A leucine in one of the target's loops lay at the center of this site, with side chains from both CDR1 and CDR3 of the nanobody gathered around it. The target was a bacterial MIP18 family-like domain-containing protein. All structures and outcomes here were computed from predicted interfaces, not measured.

Target sequence: MSTFVTEELVYDALRTVLDPELGINIIDLGLVYVVTIGDDGRIGVTMTLTTPGCPMHASFSDDIEQTLWTSIPGLTGVDINLVWEPRWSPSMISNEGLAELGLI

Starting nanobody: EVQLVESGGGVVQPGGSLRLSCAASGFANLTSVMYWYRQAAGIERELIARILVSGSPYYVDSVKGRFTISRDNSENTMYLQMNSLRAEDTGLYYCAKLRLINEYYLEHIWGQGTLVTVSS

Here is the predicted structure of the unmutated complex.
Amino acid sequence: MSTFVTEELVYDALRTVLDPELGINIIDLGLVYVVTIGDDGRIGVTMTLTTPGCPMHASFSDDIEQTLWTSIPGLTGVDINLVWEPRWSPSMISNEGLAELGLI
Amino acid sequence: EVQLVESGGGVVQPGGSLRLSCAASGFANLTSVMYWYRQAAGIERELIARILVSGSPYYVDSVKGRFTISRDNSENTMYLQMNSLRAEDTGLYYCAKLRLINEYYLEHIWGQGTLVTVSS
Repeated sequence: MSTFVTEELVYDALRTVLDPELGINIIDLGLVYVVTIGDDGRIGVTMTLTTPGCPMHASFSDDIEQTLWTSIPGLTGVDINLVWEPRWSPSMISNEGLAELGLI
Repeated sequence: EVQLVESGGGVVQPGGSLRLSCAASGFANLTSVMYWYRQAAGIERELIARILVSGSPYYVDSVKGRFTISRDNSENTMYLQMNSLRAEDTGLYYCAKLRLINEYYLEHIWGQGTLVTVSS
């Protein structure tokens, strides 16, 4: 029943979400730690933020959830799990992200 | 050492236009992400636009369609064209770039800011 939801679709949707501080997508920024897809079409996204004390974290997680619901057909649920361990660092930025930022 | 200097601020009426410039020194054959931030009185600096190495722009919703970020590599200068200005656009405008130090620290390099005042 949930076989239409794929990891590729989830990552593609998440790549459309931009970090409000740095303005690049959250996948290239290294903010997404784990994506899980249940047999029933439920997805879980375990992720962090570049600044743990940011007061906008609830608004940001709502924006991510909305993006997933609108981008992926067949979803039955979305769980966004914000974690603070491991702590995000610039070393988690992808090579693509570093190139887009001009840091390499 | 990289230094950023903003210019082009001033007083303008609502509906008017201004073009901000950010001149960079110390850039040697370097194109990097560049940012425009805005700080209104009593508020934290906020990102309003950025341009990636690819030239891909990003704008926050409040300025989308009114502001255009661009870069002229031959002049080593970034611009912000601001049209249809509103009173809420009043503030100190900063350009910025990122610096990665020893793979561990990401920091902004800031200019000193240029003041934009939108008032009748």

Numbering is sequential along each chain and follows no antibody scheme. That leucine was target L22, flanked by E21 and G23. The nanobody also met target P90 and a helix ending in E100 and L101, followed by G102 and L103.

The first step, binder L52→R in CDR2, was predicted to be deleterious. The leucine had rested against target E100. Arginine might seem a natural partner for glutamate, but the variant could not be placed reliably, so its contacts offered no explanation.

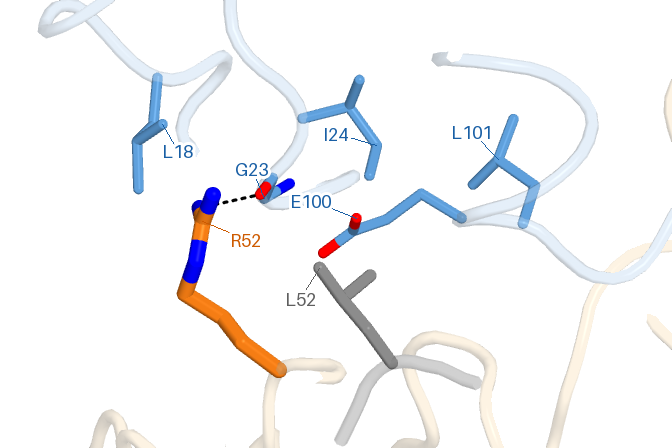
L52→R near target I24, E100 and L101, with the old side chain gray, the new one orange and target residues blue. Each close-up shows one of several predicted models, with close polar atoms joined by dashes; the text follows the consensus of the predictions, so the two can differ.

V33→P/V53→T underperformed the starting design in silico. Binder V33 in CDR1 and V53 in CDR2 had formed main-chain hydrogen bonds with target L101 and E100, respectively. Proline lacks an amide hydrogen and could have disturbed that pairing, but with simultaneous mutations and no trustworthy structure, the cause remained open.

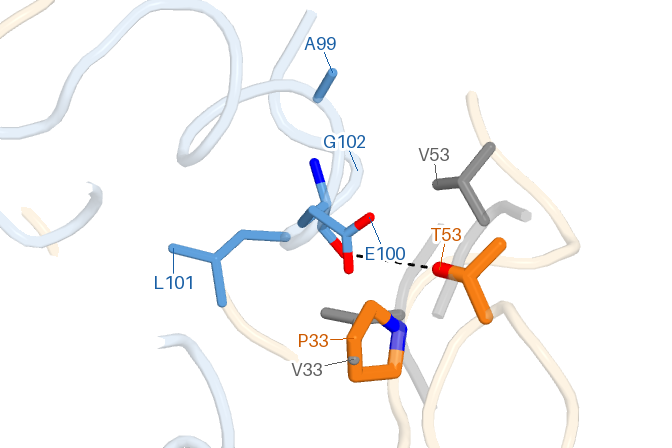
V33→P/V53→T with target A99, E100, L101 and G102.

In CDR3, L106→K was computed to be unfavorable. The leucine had bridged target L22 and P90. The lysine variant's placement was uncertain, though a charged group would plausibly sit poorly between those nonpolar side chains.

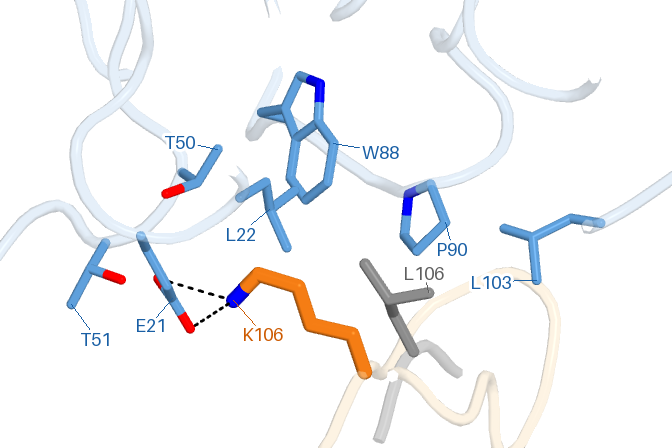
L106→K with target residues including L22, W88 and P90.

T31→N/N102→D was predicted to be beneficial and became the current lead. Binder residue 31 only grazed target G102 before and after, and binder residue 102 had no lasting contact in either form. Elsewhere, binder L52 gained packing against target I24, while framework Y37 lost its hydrogen bond to the target E21 backbone. These shifts did not clearly explain the gain, and neither mutation could be credited alone.

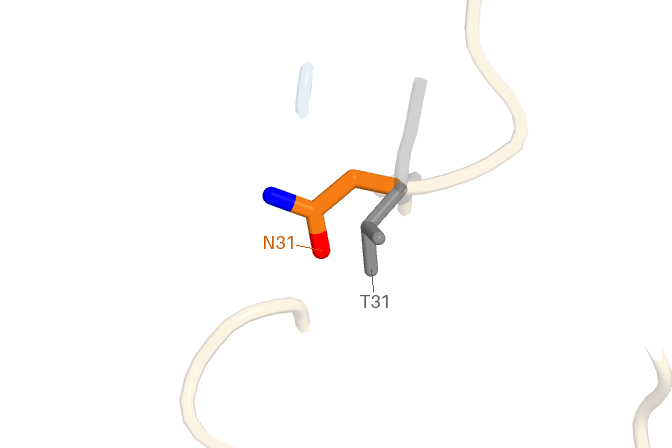
T31→N, with no target residue close enough to be drawn.

S54→Y in CDR2 underperformed the current lead in silico. The serine's hydrogen bond to target E100 gave way to packing by the tyrosine. Binder Y35 also let go of target L22, and binder R50 moved its hydrogen bonding from the backbone of target G23 to that of P20 and E21. A bulky ring was apparently a poor replacement for a small hydrogen-bonding group.

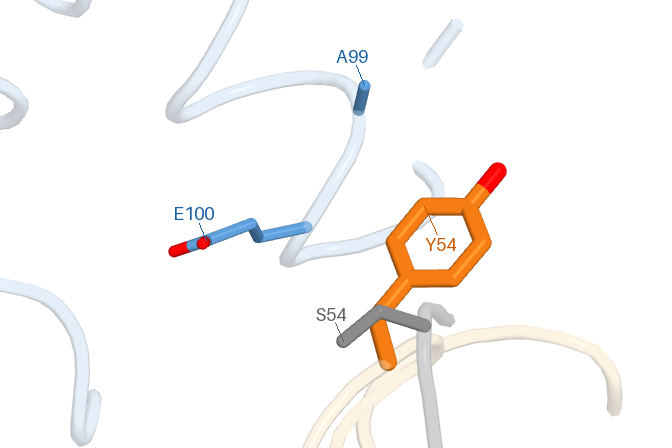
S54→Y beside target A99 and E100.

P57→T, also in CDR2, was computed to be favorable and was carried forward. Neither residue touched the target consistently, so the effect was probably indirect, perhaps a loosening of the loop once proline was gone. Binder S54 added a main-chain hydrogen bond to target E100. Binder R50 traded its bond to the target G23 backbone for one to that of P20 and settled against L22, while Y35 lost its hold on that leucine.

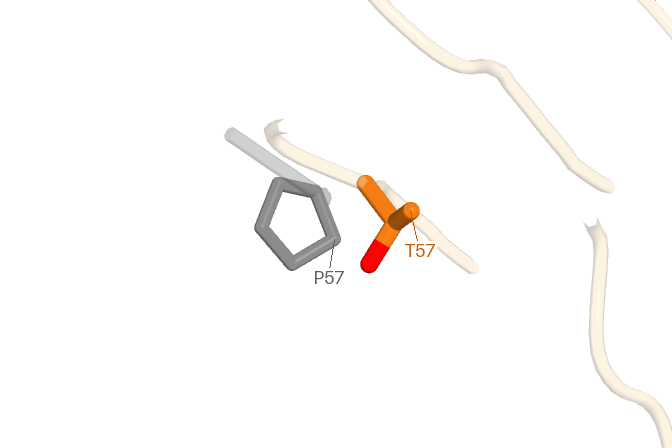
P57→T, with no target residue within drawing distance.

The paired mutation L52→Y/S54→H was predicted to be deleterious. Where leucine had spanned target I24 and E100, tyrosine lay against G23 and bonded to its backbone, and histidine gave up the serine's bonds to E100. Binder V33 slipped from target L101 to E100, and binder S32 left target G102. The larger side chains may together have pushed CDR1 out of register.

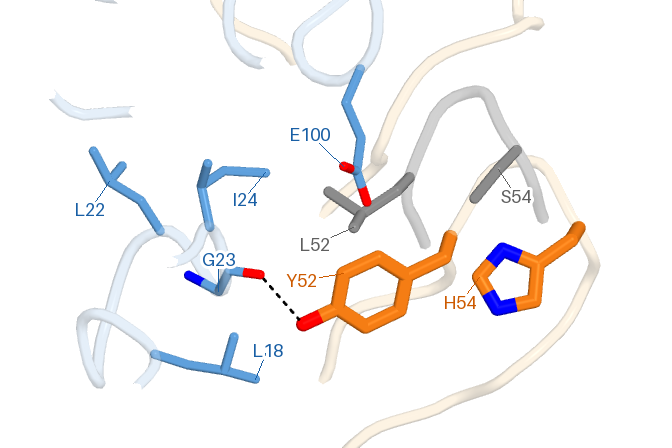
L52→Y/S54→H with target L22, G23, I24 and E100.

V33→A outperformed the current lead in silico and was kept. Alanine preserved both the main-chain bond and the packing with target L101. Binder Y35 recovered its hydrogen bond and packing with target L22, and binder L98 regained contact with L101. The smaller side chain probably let its neighbors seat more closely.

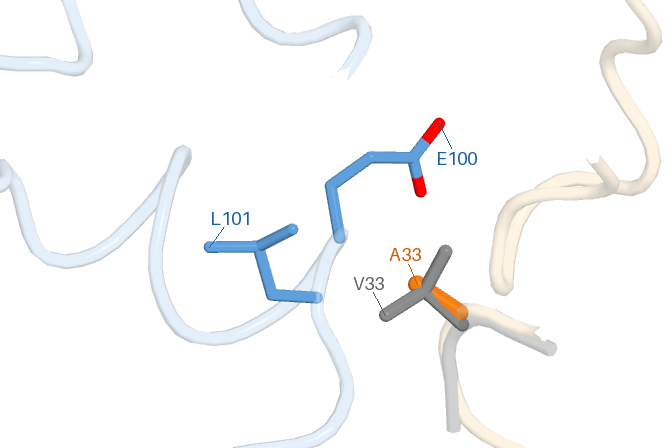
V33→A beside target E100 and L101.

The next step, S54→T, was computed to be unfavorable. Although threonine retained a hydroxyl, it merely leaned on target E100, without the serine's side-chain and main-chain hydrogen bonds. Its extra methyl group likely spoiled the geometry they needed.

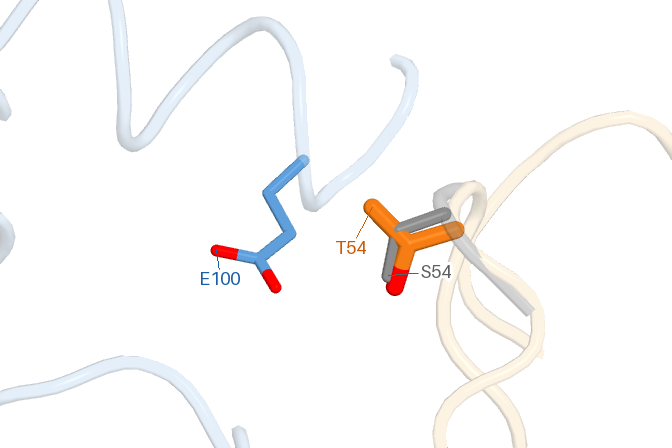
S54→T beside target E100.

Y35→F in CDR1 was predicted to be neutral, so tyrosine stayed. Removing the hydroxyl eliminated the bond to the target L22 backbone, and the ring only brushed E21 and L22. New contacts with target E21, packing from binder R50 and a hydrogen bond from binder H108, may have compensated.

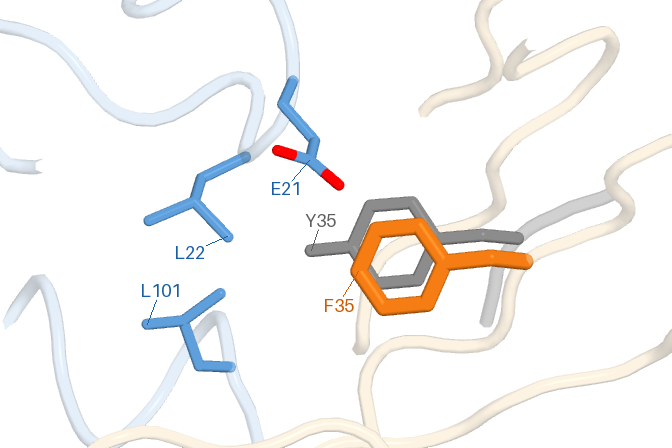
Y35→F with target E21, L22 and L101.

At the same position, Y35→V underperformed in silico. Valine made no sustained contact with the target, and the losses spread: binder Y37 lost a hydrogen bond to target E21, R50 its packing against target G23, and L106 its contact with target L22. Set beside phenylalanine, this suggested that the ring's bulk supported the surrounding interface and mattered more than the hydroxyl.

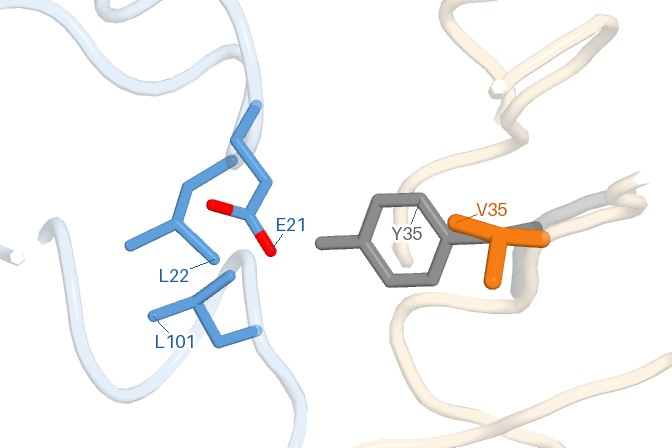
Y35→V with target E21, L22 and L101.

S54→V was predicted to be deleterious. Valine lost the hydrogen bonds to target E100 and found no steady contact in their place, and binder L52 also came away from that glutamate. As with threonine, a branched side chain seemed ill suited to the spot.

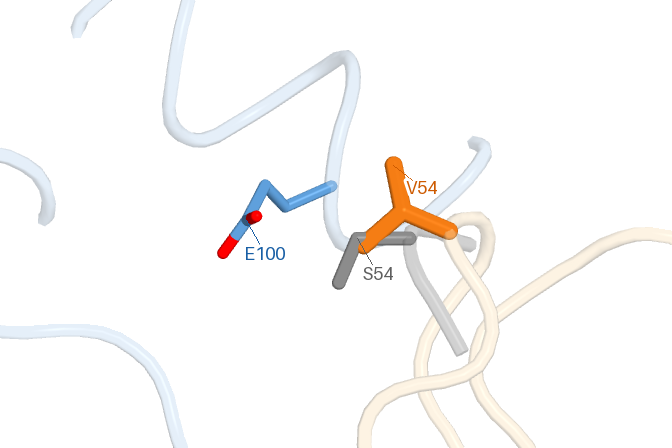
S54→V and target E100.

L52→K was computed to be strongly unfavorable. Lysine still lay against target I24 and E100, but binder S32 lost target G102, and binder Y37 and R50 rearranged their hydrogen bonds along the target's L22 loop. The contacts alone did not account for so large a drop. One possibility was that holding a charge beside nonpolar I24 cost more than any attraction to E100 returned.

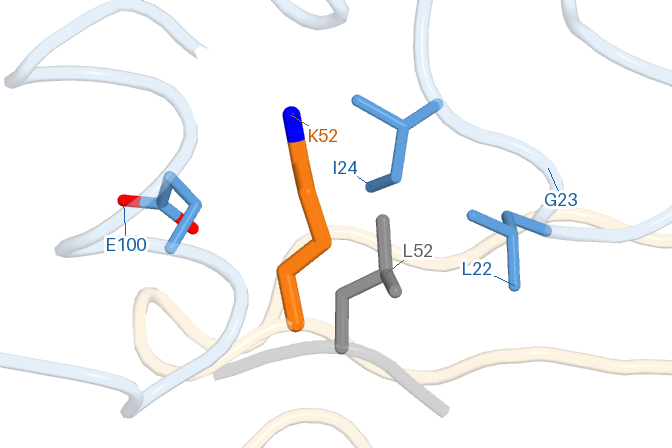
L52→K with target L22, G23, I24 and E100.

V53→T, now on its own, was predicted to be neutral and was not retained. Threonine kept the main-chain bond and packing with target E100 and added hydrogen bonds to the backbone of A99, E100 and G102. Those may only have repaid the cost of stripping water from the hydroxyl. The result pointed to proline as the likelier problem in V33→P/V53→T, although the background had since changed.

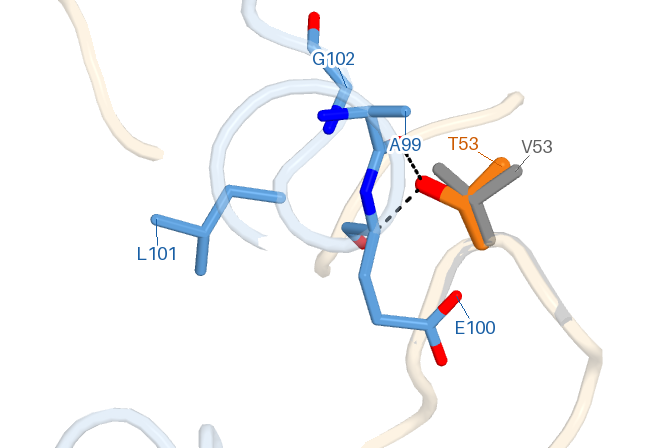
V53→T with target A99, E100, L101 and G102.

Y105→L in CDR3 performed on a par with the current lead in silico and was set aside. Either side chain only skimmed target P90, as would fit a position at the rim of the interface.

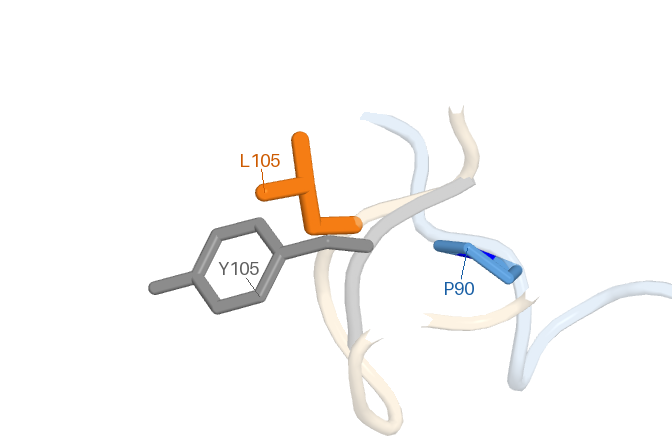
Y105→L near target P90.

R50→M in CDR2 was predicted to be neutral, leaving the lead unchanged. Methionine kept the packing against target L22 and G23 without arginine's hydrogen bonds to the P20 and E21 backbone. Binder Y37 also lost its bond to target E21, and L52 its contact with target I24. The long aliphatic part of the side chain therefore seemed more important here than its charged tip.

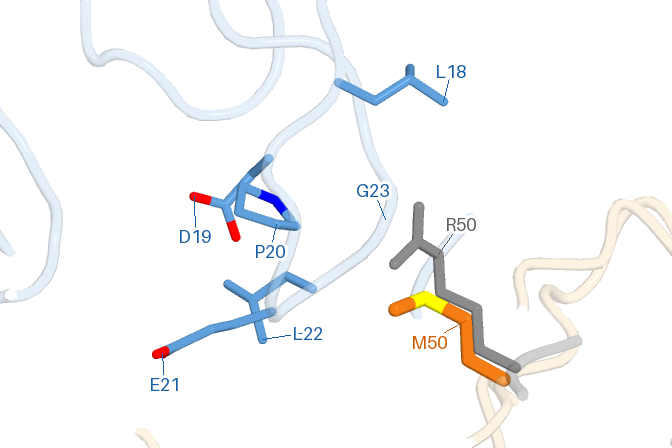
R50→M with target P20, E21, L22 and G23.

The best design of the series carried T31→N/V33→A/P57→T/N102→D. It far outperformed the starting nanobody in silico, and its interface was predicted with moderate confidence.

Final nanobody: EVQLVESGGGVVQPGGSLRLSCAASGFANLNSAMYWYRQAAGIERELIARILVSGSTYYVDSVKGRFTISRDNSENTMYLQMNSLRAEDTGLYYCAKLRLIDEYYLEHIWGQGTLVTVSS

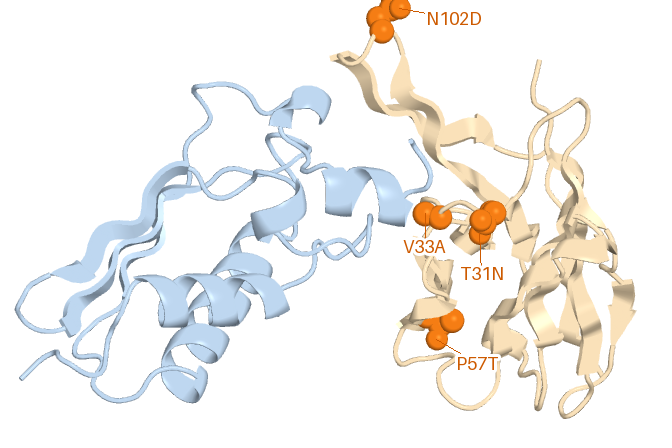
The whole final complex, with the target pale blue, the binder pale orange and side chains that differ from the start as orange spheres.

The predictions favored a binder that gripped both the target's helix end and its L22 loop. At the helix end, binder positions 33 and 53 paired their main chains with target L101 and E100, with alanine preferred to valine at 33 and either valine or threonine accepted at 53. Serine at 54 hydrogen-bonded to E100, and leucine at 52 spanned that residue and target I24. Around target L22, the models favored an aromatic ring at binder position 35, a long side chain such as arginine or methionine at 50, and leucine at 106. Binder L98 and L100 extended that nonpolar surface, though neither was varied. Away from close contact, threonine was preferred to proline at 57, and N31 and D102 were favored as a pair. The predictions argued against positive charge at 52 or 106, bulky or branched residues at 54, a small side chain at 35 and, less certainly, proline at 33.